Side-chain changes in a nanobody against a bacterial ABM domain-containing protein

The target was a bacterial ABM domain-containing protein: MIIILARINVRPEKRRELRLTFQAIVEQLRKERGCLRANFYQAAENENEFLVVEEWATHKDTNDHLASDLITVLIGAGSLMVRPPEIMIHTVNNSKKFGSDYQ

The starting binder was a nanobody, numbered sequentially along its chain and not by an antibody scheme: QVQLQESGGGLVQAGGSLRLSCAASGTLSSNQSMGWYRQAPGKEREFVAAILPGGLLIYADSVKGRFTISRDNAKNTVYLQMNSLKPEDTAVYYCAVLPGFDISVDAALYWGQGTQVTVSS

This is the structural model for those sequences.
Amino acid sequence: MIIILARINVRPEKRRELRLTFQAIVEQLRKERGCLRANFYQAAENENEFLVVEEWATHKDTNDHLASDLITVLIGAGSLMVRPPEIMIHTVNNSKKFGSDYQ
Amino acid sequence: QVQLQESGGGLVQAGGSLRLSCAASGTLSSNQSMGWYRQAPGKEREFVAAILPGGLLIYADSVKGRFTISRDNAKNTVYLQMNSLKPEDTAVYYCAVLPGFDISVDAALYWGQGTQVTVSS
Repeated sequence: MIIILARINVRPEKRRELRLTFQAIVEQLRKERGCLRANFYQAAENENEFLVVEEWATHKDTNDHLASDLITVLIGAGSLMVRPPEIMIHTVNNSKKFGSDYQ
Repeated sequence: QVQLQESGGGLVQAGGSLRLSCAASGTLSSNQSMGWYRQAPGKEREFVAAILPGGLLIYADSVKGRFTISRDNAKNTVYLQMNSLKPEDTAVYYCAVLPGFDISVDAALYWGQGTQVTVSS
């Protein structure tokens, strides 16, 4: 399983535009092969800070996603941000739901 | 230079439909897109819908589910199908060329002349 975290800092005057754009992006991501989950969150303590969380089934599905329109989206959307987004790609070797050991 | 010409505006009863067209003359670069904006009297111009690079469709919350943006690349034309129209949709509707994914009004590169849409109750 692969987790992608994108940390976004929007220009305050562009916040509505960025929100509309990324809401549309995550809706499209959820339809892609191997996308297990995609969400767009706004920080409670800073209305100009956003997090995109993506979960992908395989490295292949993740790489197909990253080679698609994502780079075009990030370049084009960068004009709405105070700085380039911070994107982290995490390979998850093991996952355990909290409390799953209890019956 | 790009010139934009809107058409299809008019008077319609609430609940009715209209289809707007915007023909672009000249050449758009591959990272430019087209969108629809509107301005009611005494209000600021606001975003309605756009087609971004890669074919991503974006709608303002107030029109999502009622309006559909589409494009005919062969005719270099974008359309706005407006269904379930409400009196609050009354405005001058403008076509614009956008730089990439920046849909803000102040980022628009070229504007059309506008077409009036009036929705009576």

All structures and effects on binding described here were computed, and none has been tested by experiment.

1. The change I58H was made in CDR2 of the starting binder, which served as the baseline, the best design so far. The predicted outcome for binding was a large decline. I58 had rested against L20 and T21 on a target helix, whereas the histidine mutant could not be placed on the target with confidence. A polar imidazole ring was probably a poor replacement for an aliphatic group beside the target's leucine, in shape as well as chemistry.

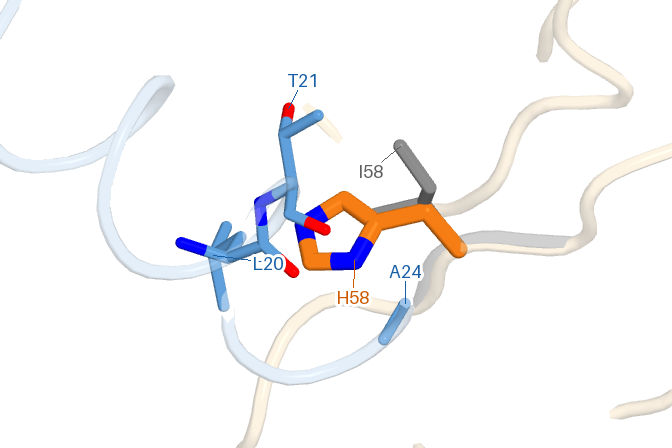
I58H laid onto the earlier design's pose, with the old side chain in gray, the new one in orange and target residues L20, T21 and A24 in blue. Dashes in these pictures mark polar contacts in a single prediction; the description keeps to bonds found in a majority of the models.

2. With S104Y in CDR3, the binder's predicted hold on the target loosened sharply. The serine had formed a hydrogen bond to target K14 and fitted against both that lysine and target E17. No reliable pose emerged for the mutant. Tyrosine also has a hydroxyl, but carries it at the far end of a large ring, so it plausibly could not reproduce the short reach of serine.

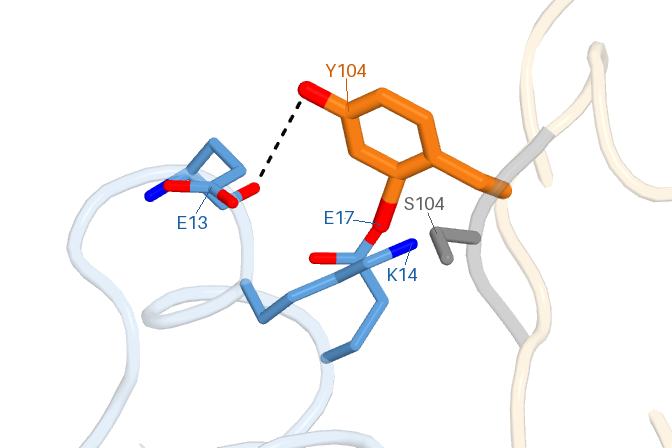
S104Y beside target residues E13, K14 and E17.

3. With L56N in CDR2, the binder was predicted to bind much less tightly. L56 had covered target A24 and I25, a nonpolar stretch of helix, and with asparagine the binding arrangement became uncertain. An amide has little to pair with on such side chains, and the likely cost was the loss of a well-fitted hydrophobic contact.

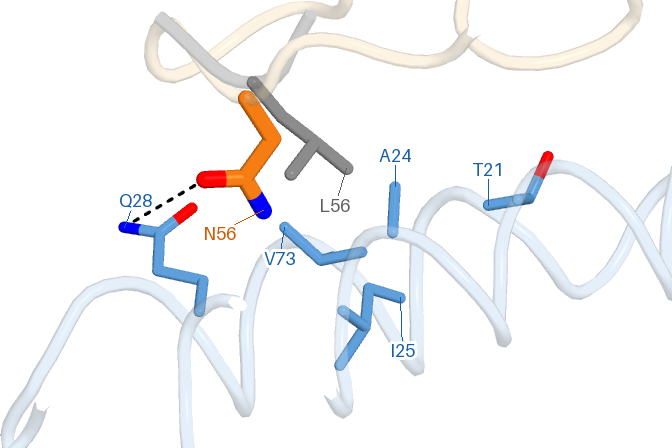
L56N with target residues T21, A24, I25, Q28 and V73.

4. The change L56F left predicted binding about the same. The ring kept the contact with target I25, gave up A24, and reached Q28, D69 and V73. Elsewhere, binder I58 picked up target A24, and binder F101 gained a contact with target I25 and a backbone-to-backbone hydrogen bond with target G76. However, the salt bridge from binder D61 to target R19 was lost. These gains and losses may have cancelled, and the baseline kept its leucine.

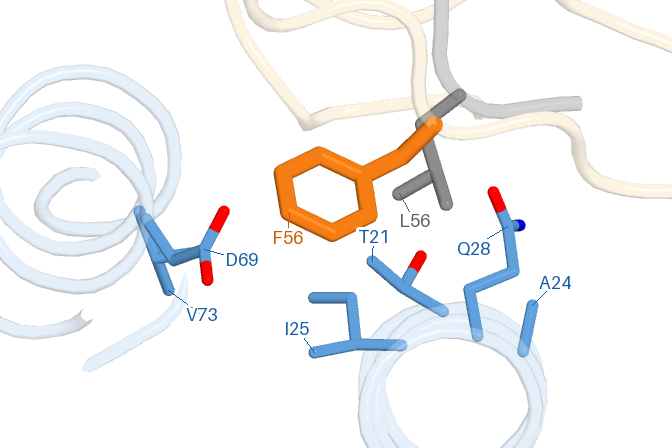
L56F among target residues T21, A24, I25, Q28, D69 and V73.

5. With Y59R in CDR2, the modelled hold on the target loosened. Y59 had only grazed target L20, yet the arginine mutant had no dependable pose. So faint a contact did not explain the decline. One possibility was that the tyrosine supported the nanobody's own structure next to I58.

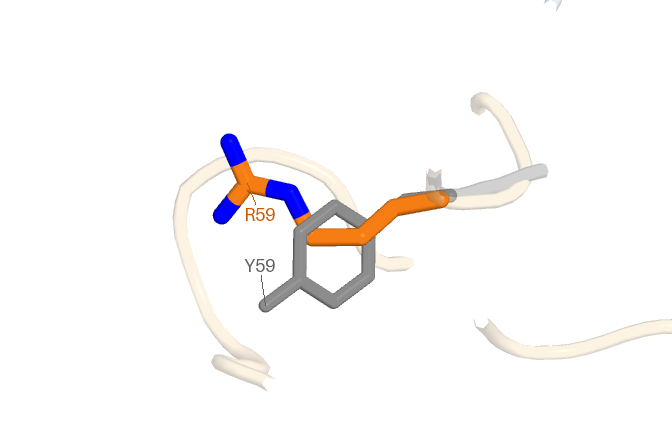
Y59R, with no target residue close enough to be drawn.

6. With I103L in CDR3, the binder appeared in the model to bind less tightly. Leucine lay against target E17, as isoleucine had, but its neighbours fared differently. Binder F101 lost target T72, binder D102 lost target L80, and binder S104 lost its hydrogen bond to target K14. D102 also came close to the like charge of target E17. Moving the side-chain branch by one carbon may have shifted how the whole loop sat.

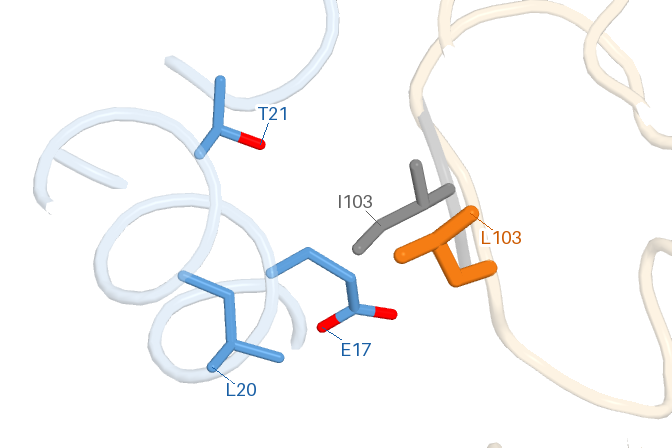
I103L near target residues E17, L20 and T21.

7. The change Y59N was made to the binder, and the computed outcome was a decline. The tyrosine's marginal contact with target L20 gave way to a complex whose geometry was uncertain. A small neutral amide had thus lost ground just as a long cation had, suggesting that the missing tyrosine mattered more than the charge of its replacement.

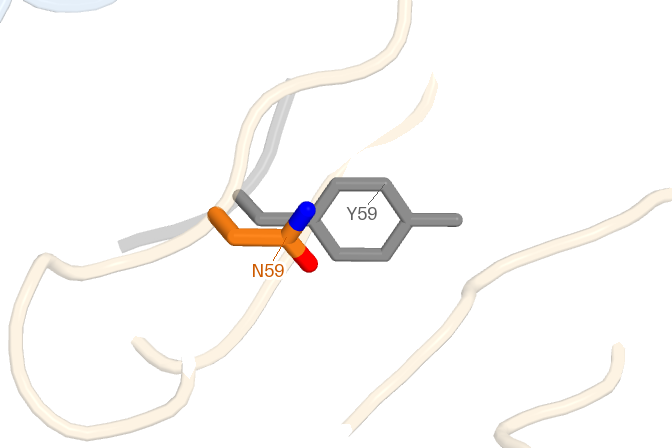
Y59N, with no target residue within drawing distance.

8. With D102N in CDR3, the binder's expected grip weakened. The aspartate had made a salt bridge with target K14 and leaned on target L80, while the mutant could not be positioned well enough to read its contacts. Asparagine has nearly the shape of aspartate without the charge, which pointed to the negative charge as the useful feature.

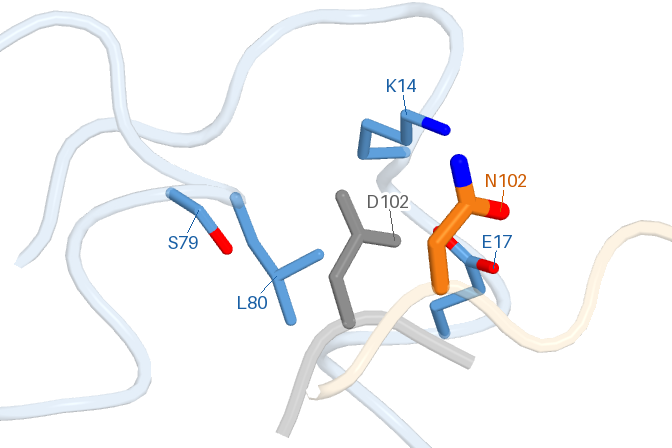
D102N with target residues K14, E17, S79 and L80.

9. With S104R, the binder was predicted to bind far less tightly. Serine had hydrogen-bonded to target K14 and touched target E17, but arginine yielded no trustworthy pose. Although arginine could in principle pair with the glutamate, it would also bring bulk and positive charge next to the lysine. Since neutral tyrosine had also done badly, size was the simpler explanation.

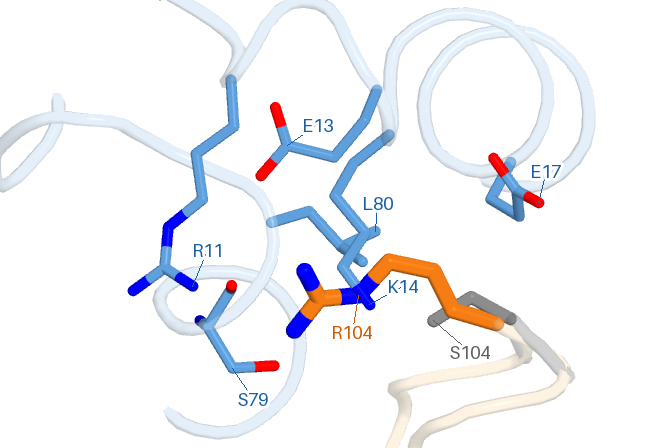
S104R laid onto the earlier design's pose, with target residues R11, E13, K14, E17, S79 and L80.

10. The change S104W brought a large decline in predicted binding. The serine's close fit against target K14 and E17 was replaced by no clear binding mode. Tyrosine, arginine and tryptophan differ in chemistry but are all large, so their shared result suggested that this position had little room to spare.

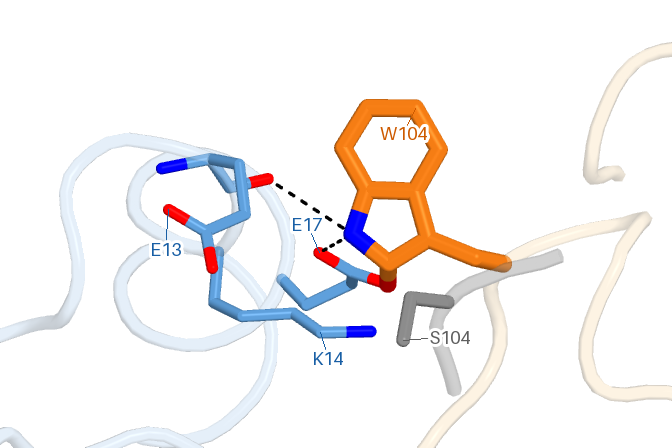
S104W beside target residues E13, K14 and E17.

11. With L109D in CDR3, the computed hold on the target loosened. Neither residue at this position touched the target consistently, so the effect seemed indirect. Binder I58 lost target L20 and T21, and binder S104 no longer nestled against target K14. Binder D102 gained close contact with that lysine but also approached the negative charge of target E17. Another acid in a loop already carrying D102 and D106 may have altered how the binder settled.

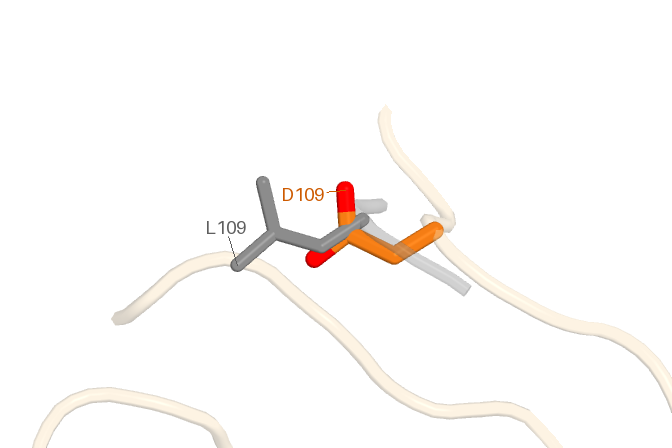
L109D, with no target residue near enough to show.

12. With Y59T, the binder was expected to bind less tightly. Where tyrosine had brushed target L20, the threonine mutant gave no interpretable pose. Arginine, asparagine and threonine had all lowered the prediction, which was consistent with a supporting role for the aromatic ring, although the target contacts could not establish one.

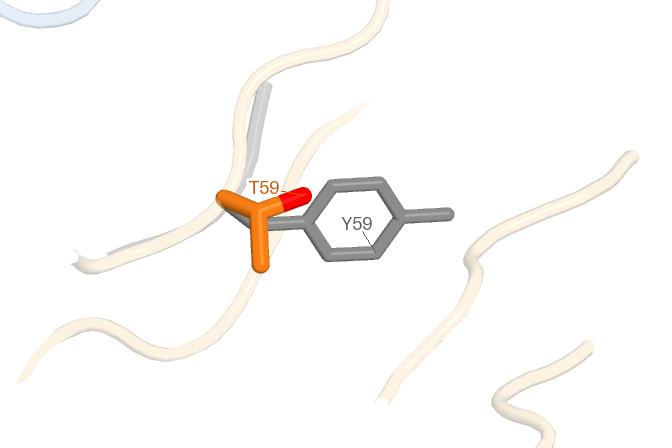
Y59T, with no target residue close enough to appear.

13. The change L56M was made to the binder, and the predicted outcome was a steep decline. Leucine had sat on target A24 and I25, but the methionine mutant could not be placed reliably. Hydrophobicity alone was evidently not enough. Leucine and phenylalanine offer branched or flat nonpolar surfaces, which may have suited this patch better than either a flexible, unbranched chain or a polar amide.

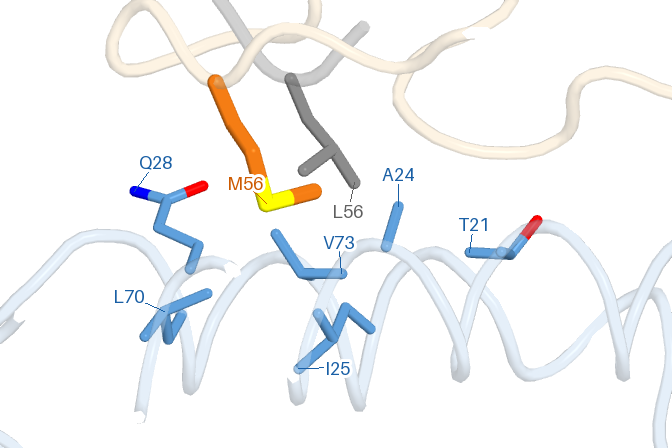
L56M among target residues T21, A24, I25, Q28, L70 and V73.

14. With F101I in CDR3, the modelled hold on the target was essentially unchanged. Phenylalanine had lain along target T72, V73, G76 and A77. Isoleucine gave up T72, kept the others and added target L80. The aromatic ring therefore seemed dispensable, but the mutant offered no advantage and the starting design remained the baseline.

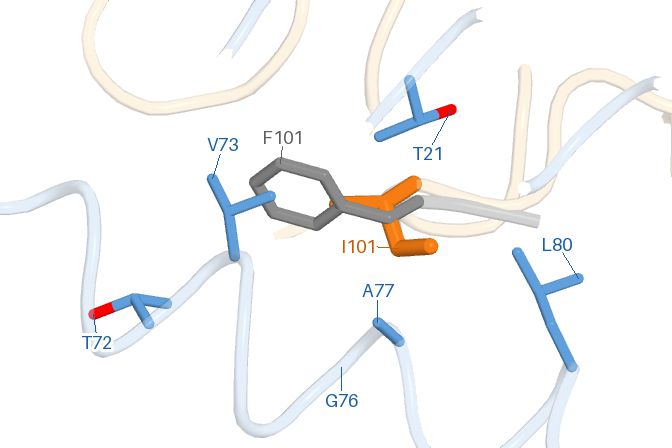
F101I with target residues T21, T72, V73, G76, A77 and L80.

15. With I58V, the binder was predicted to bind more tightly. Valine touched target L20 and T21 just as isoleucine had, so the contacts alone did not account for the gain. Valine keeps the nonpolar, beta-branched character that histidine lacked, and being one carbon smaller than isoleucine may have let it sit more comfortably against the helix. I58V was carried forward as the new baseline.

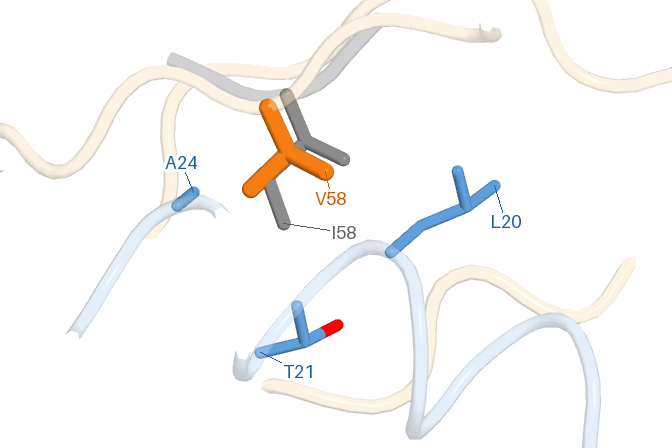
I58V beside target residues L20, T21 and A24.

16. The change D106I was made in CDR3 of the I58V baseline, and the computed outcome was a decline. The aspartate had formed a salt bridge with target K14, whereas isoleucine hardly reached that residue. A hydrocarbon side chain cannot balance the charge of a lysine, so the lost ion pair was the likely cause.

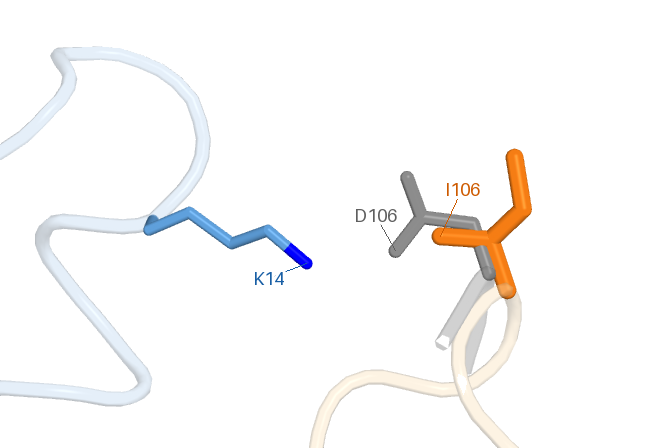
D106I near target residue K14.

17. With D102N, now on the I58V baseline, the predicted hold loosened greatly. Asparagine kept the contact with target L80 and made a hydrogen bond to target S79, but the salt bridge to target K14 disappeared. Binder I103 also lost contact with target L20. The neutral hydrogen bond apparently did not make up for the ion pair, in agreement with the decline seen for this change in the starting design.

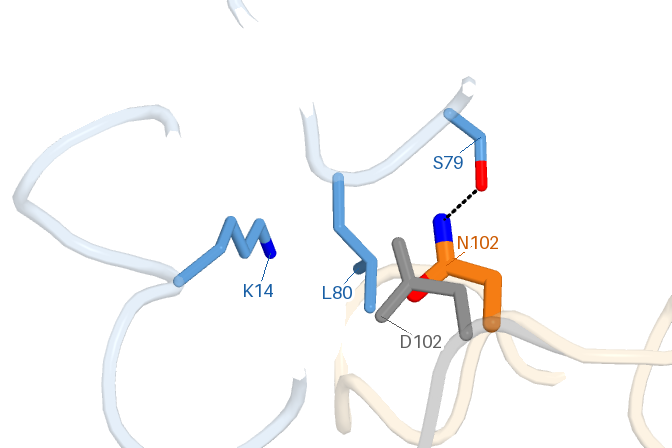
D102N with target residues K14, S79 and L80.

18. With F101N, the binder appeared in the model to bind more tightly. In this baseline, phenylalanine had rested on target T72, V73 and G76. Asparagine lay against target V73, G76 and A77 and formed hydrogen bonds to the backbone of V73 and G76. Glycine leaves the main chain of a helix relatively exposed, and a small amide could plausibly use polar groups there that neither phenylalanine nor isoleucine could engage with its side chain. The baseline became I58V/F101N.

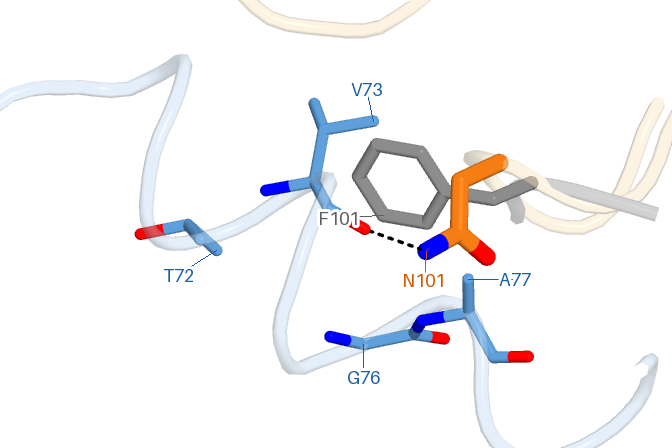
F101N beside target residues T72, V73, G76 and A77.

19. The change L109K was made to that baseline, and the predicted outcome was an improvement. Like leucine, lysine made no lasting contact with the target. Elsewhere, binder L52 gained target V73 and binder P53 gained target D69 and V73, while binder N101 no longer lay against target G76. Since aspartate here had been unfavorable in the starting design, charge may have influenced how the acidic CDR3 sat and thereby how CDR2 met the target, but that mechanism remained a guess. The change was kept.

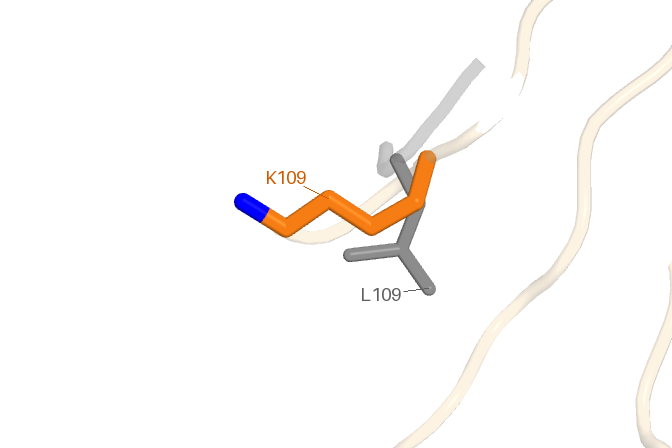
L109K, with no target residue close enough to be drawn.

The best design overall was I58V/F101N/L109K, which had a confidently modelled interface and was predicted to bind far better than the start: QVQLQESGGGLVQAGGSLRLSCAASGTLSSNQSMGWYRQAPGKEREFVAAILPGGLLVYADSVKGRFTISRDNAKNTVYLQMNSLKPEDTAVYYCAVLPGNDISVDAAKYWGQGTQVTVSS

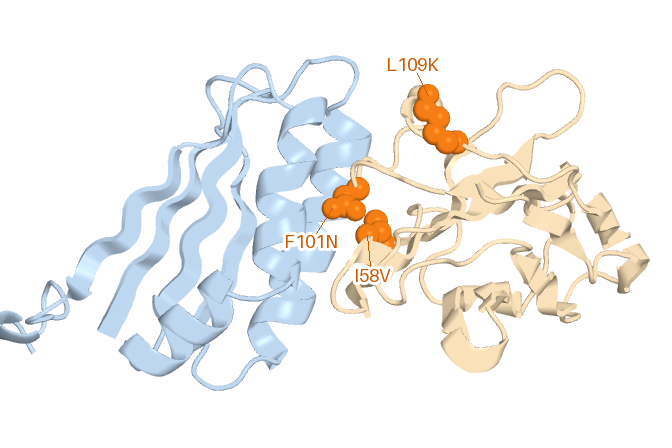
The whole final complex, with the target in pale blue, the binder in pale orange and the side chains changed by I58V/F101N/L109K as orange spheres.

On the target's helical surface, the predictions favored nonpolar side chains of the proper shape. In the final design, binder V58 met target L20, T21 and A24, and binder L56 spanned target A24, I25, Q28, L70 and V73. Valine was preferred at 58, and leucine or phenylalanine served at 56. Binder F47 and I103 also covered target L20, while binder L52 and P53 covered target V73. Binder D61 and K64 formed salt bridges with target R19 and E27, respectively, and binder N31 hydrogen-bonded to target D69, although these polar positions were never varied.

Around target K14, the predictions favored a CDR3 with aspartates at 102 and 106, isoleucine at 103 and a small serine at 104. In the final model, S104 and D106 engaged the lysine, while D102 met target S79 and L80, so its value may not have rested on a fixed salt bridge. Asparagine was preferred at binder position 101, though it was not among the final model's main contacts. Away from close contact, the binder did best with tyrosine at 59 and lysine at 109. The choices to avoid, as predicted, were bulky residues at 104, loss of the charge at 102 or 106, leucine at 103, histidine at 58, asparagine or methionine at 56, polar replacements for Y59, and aspartate at 109.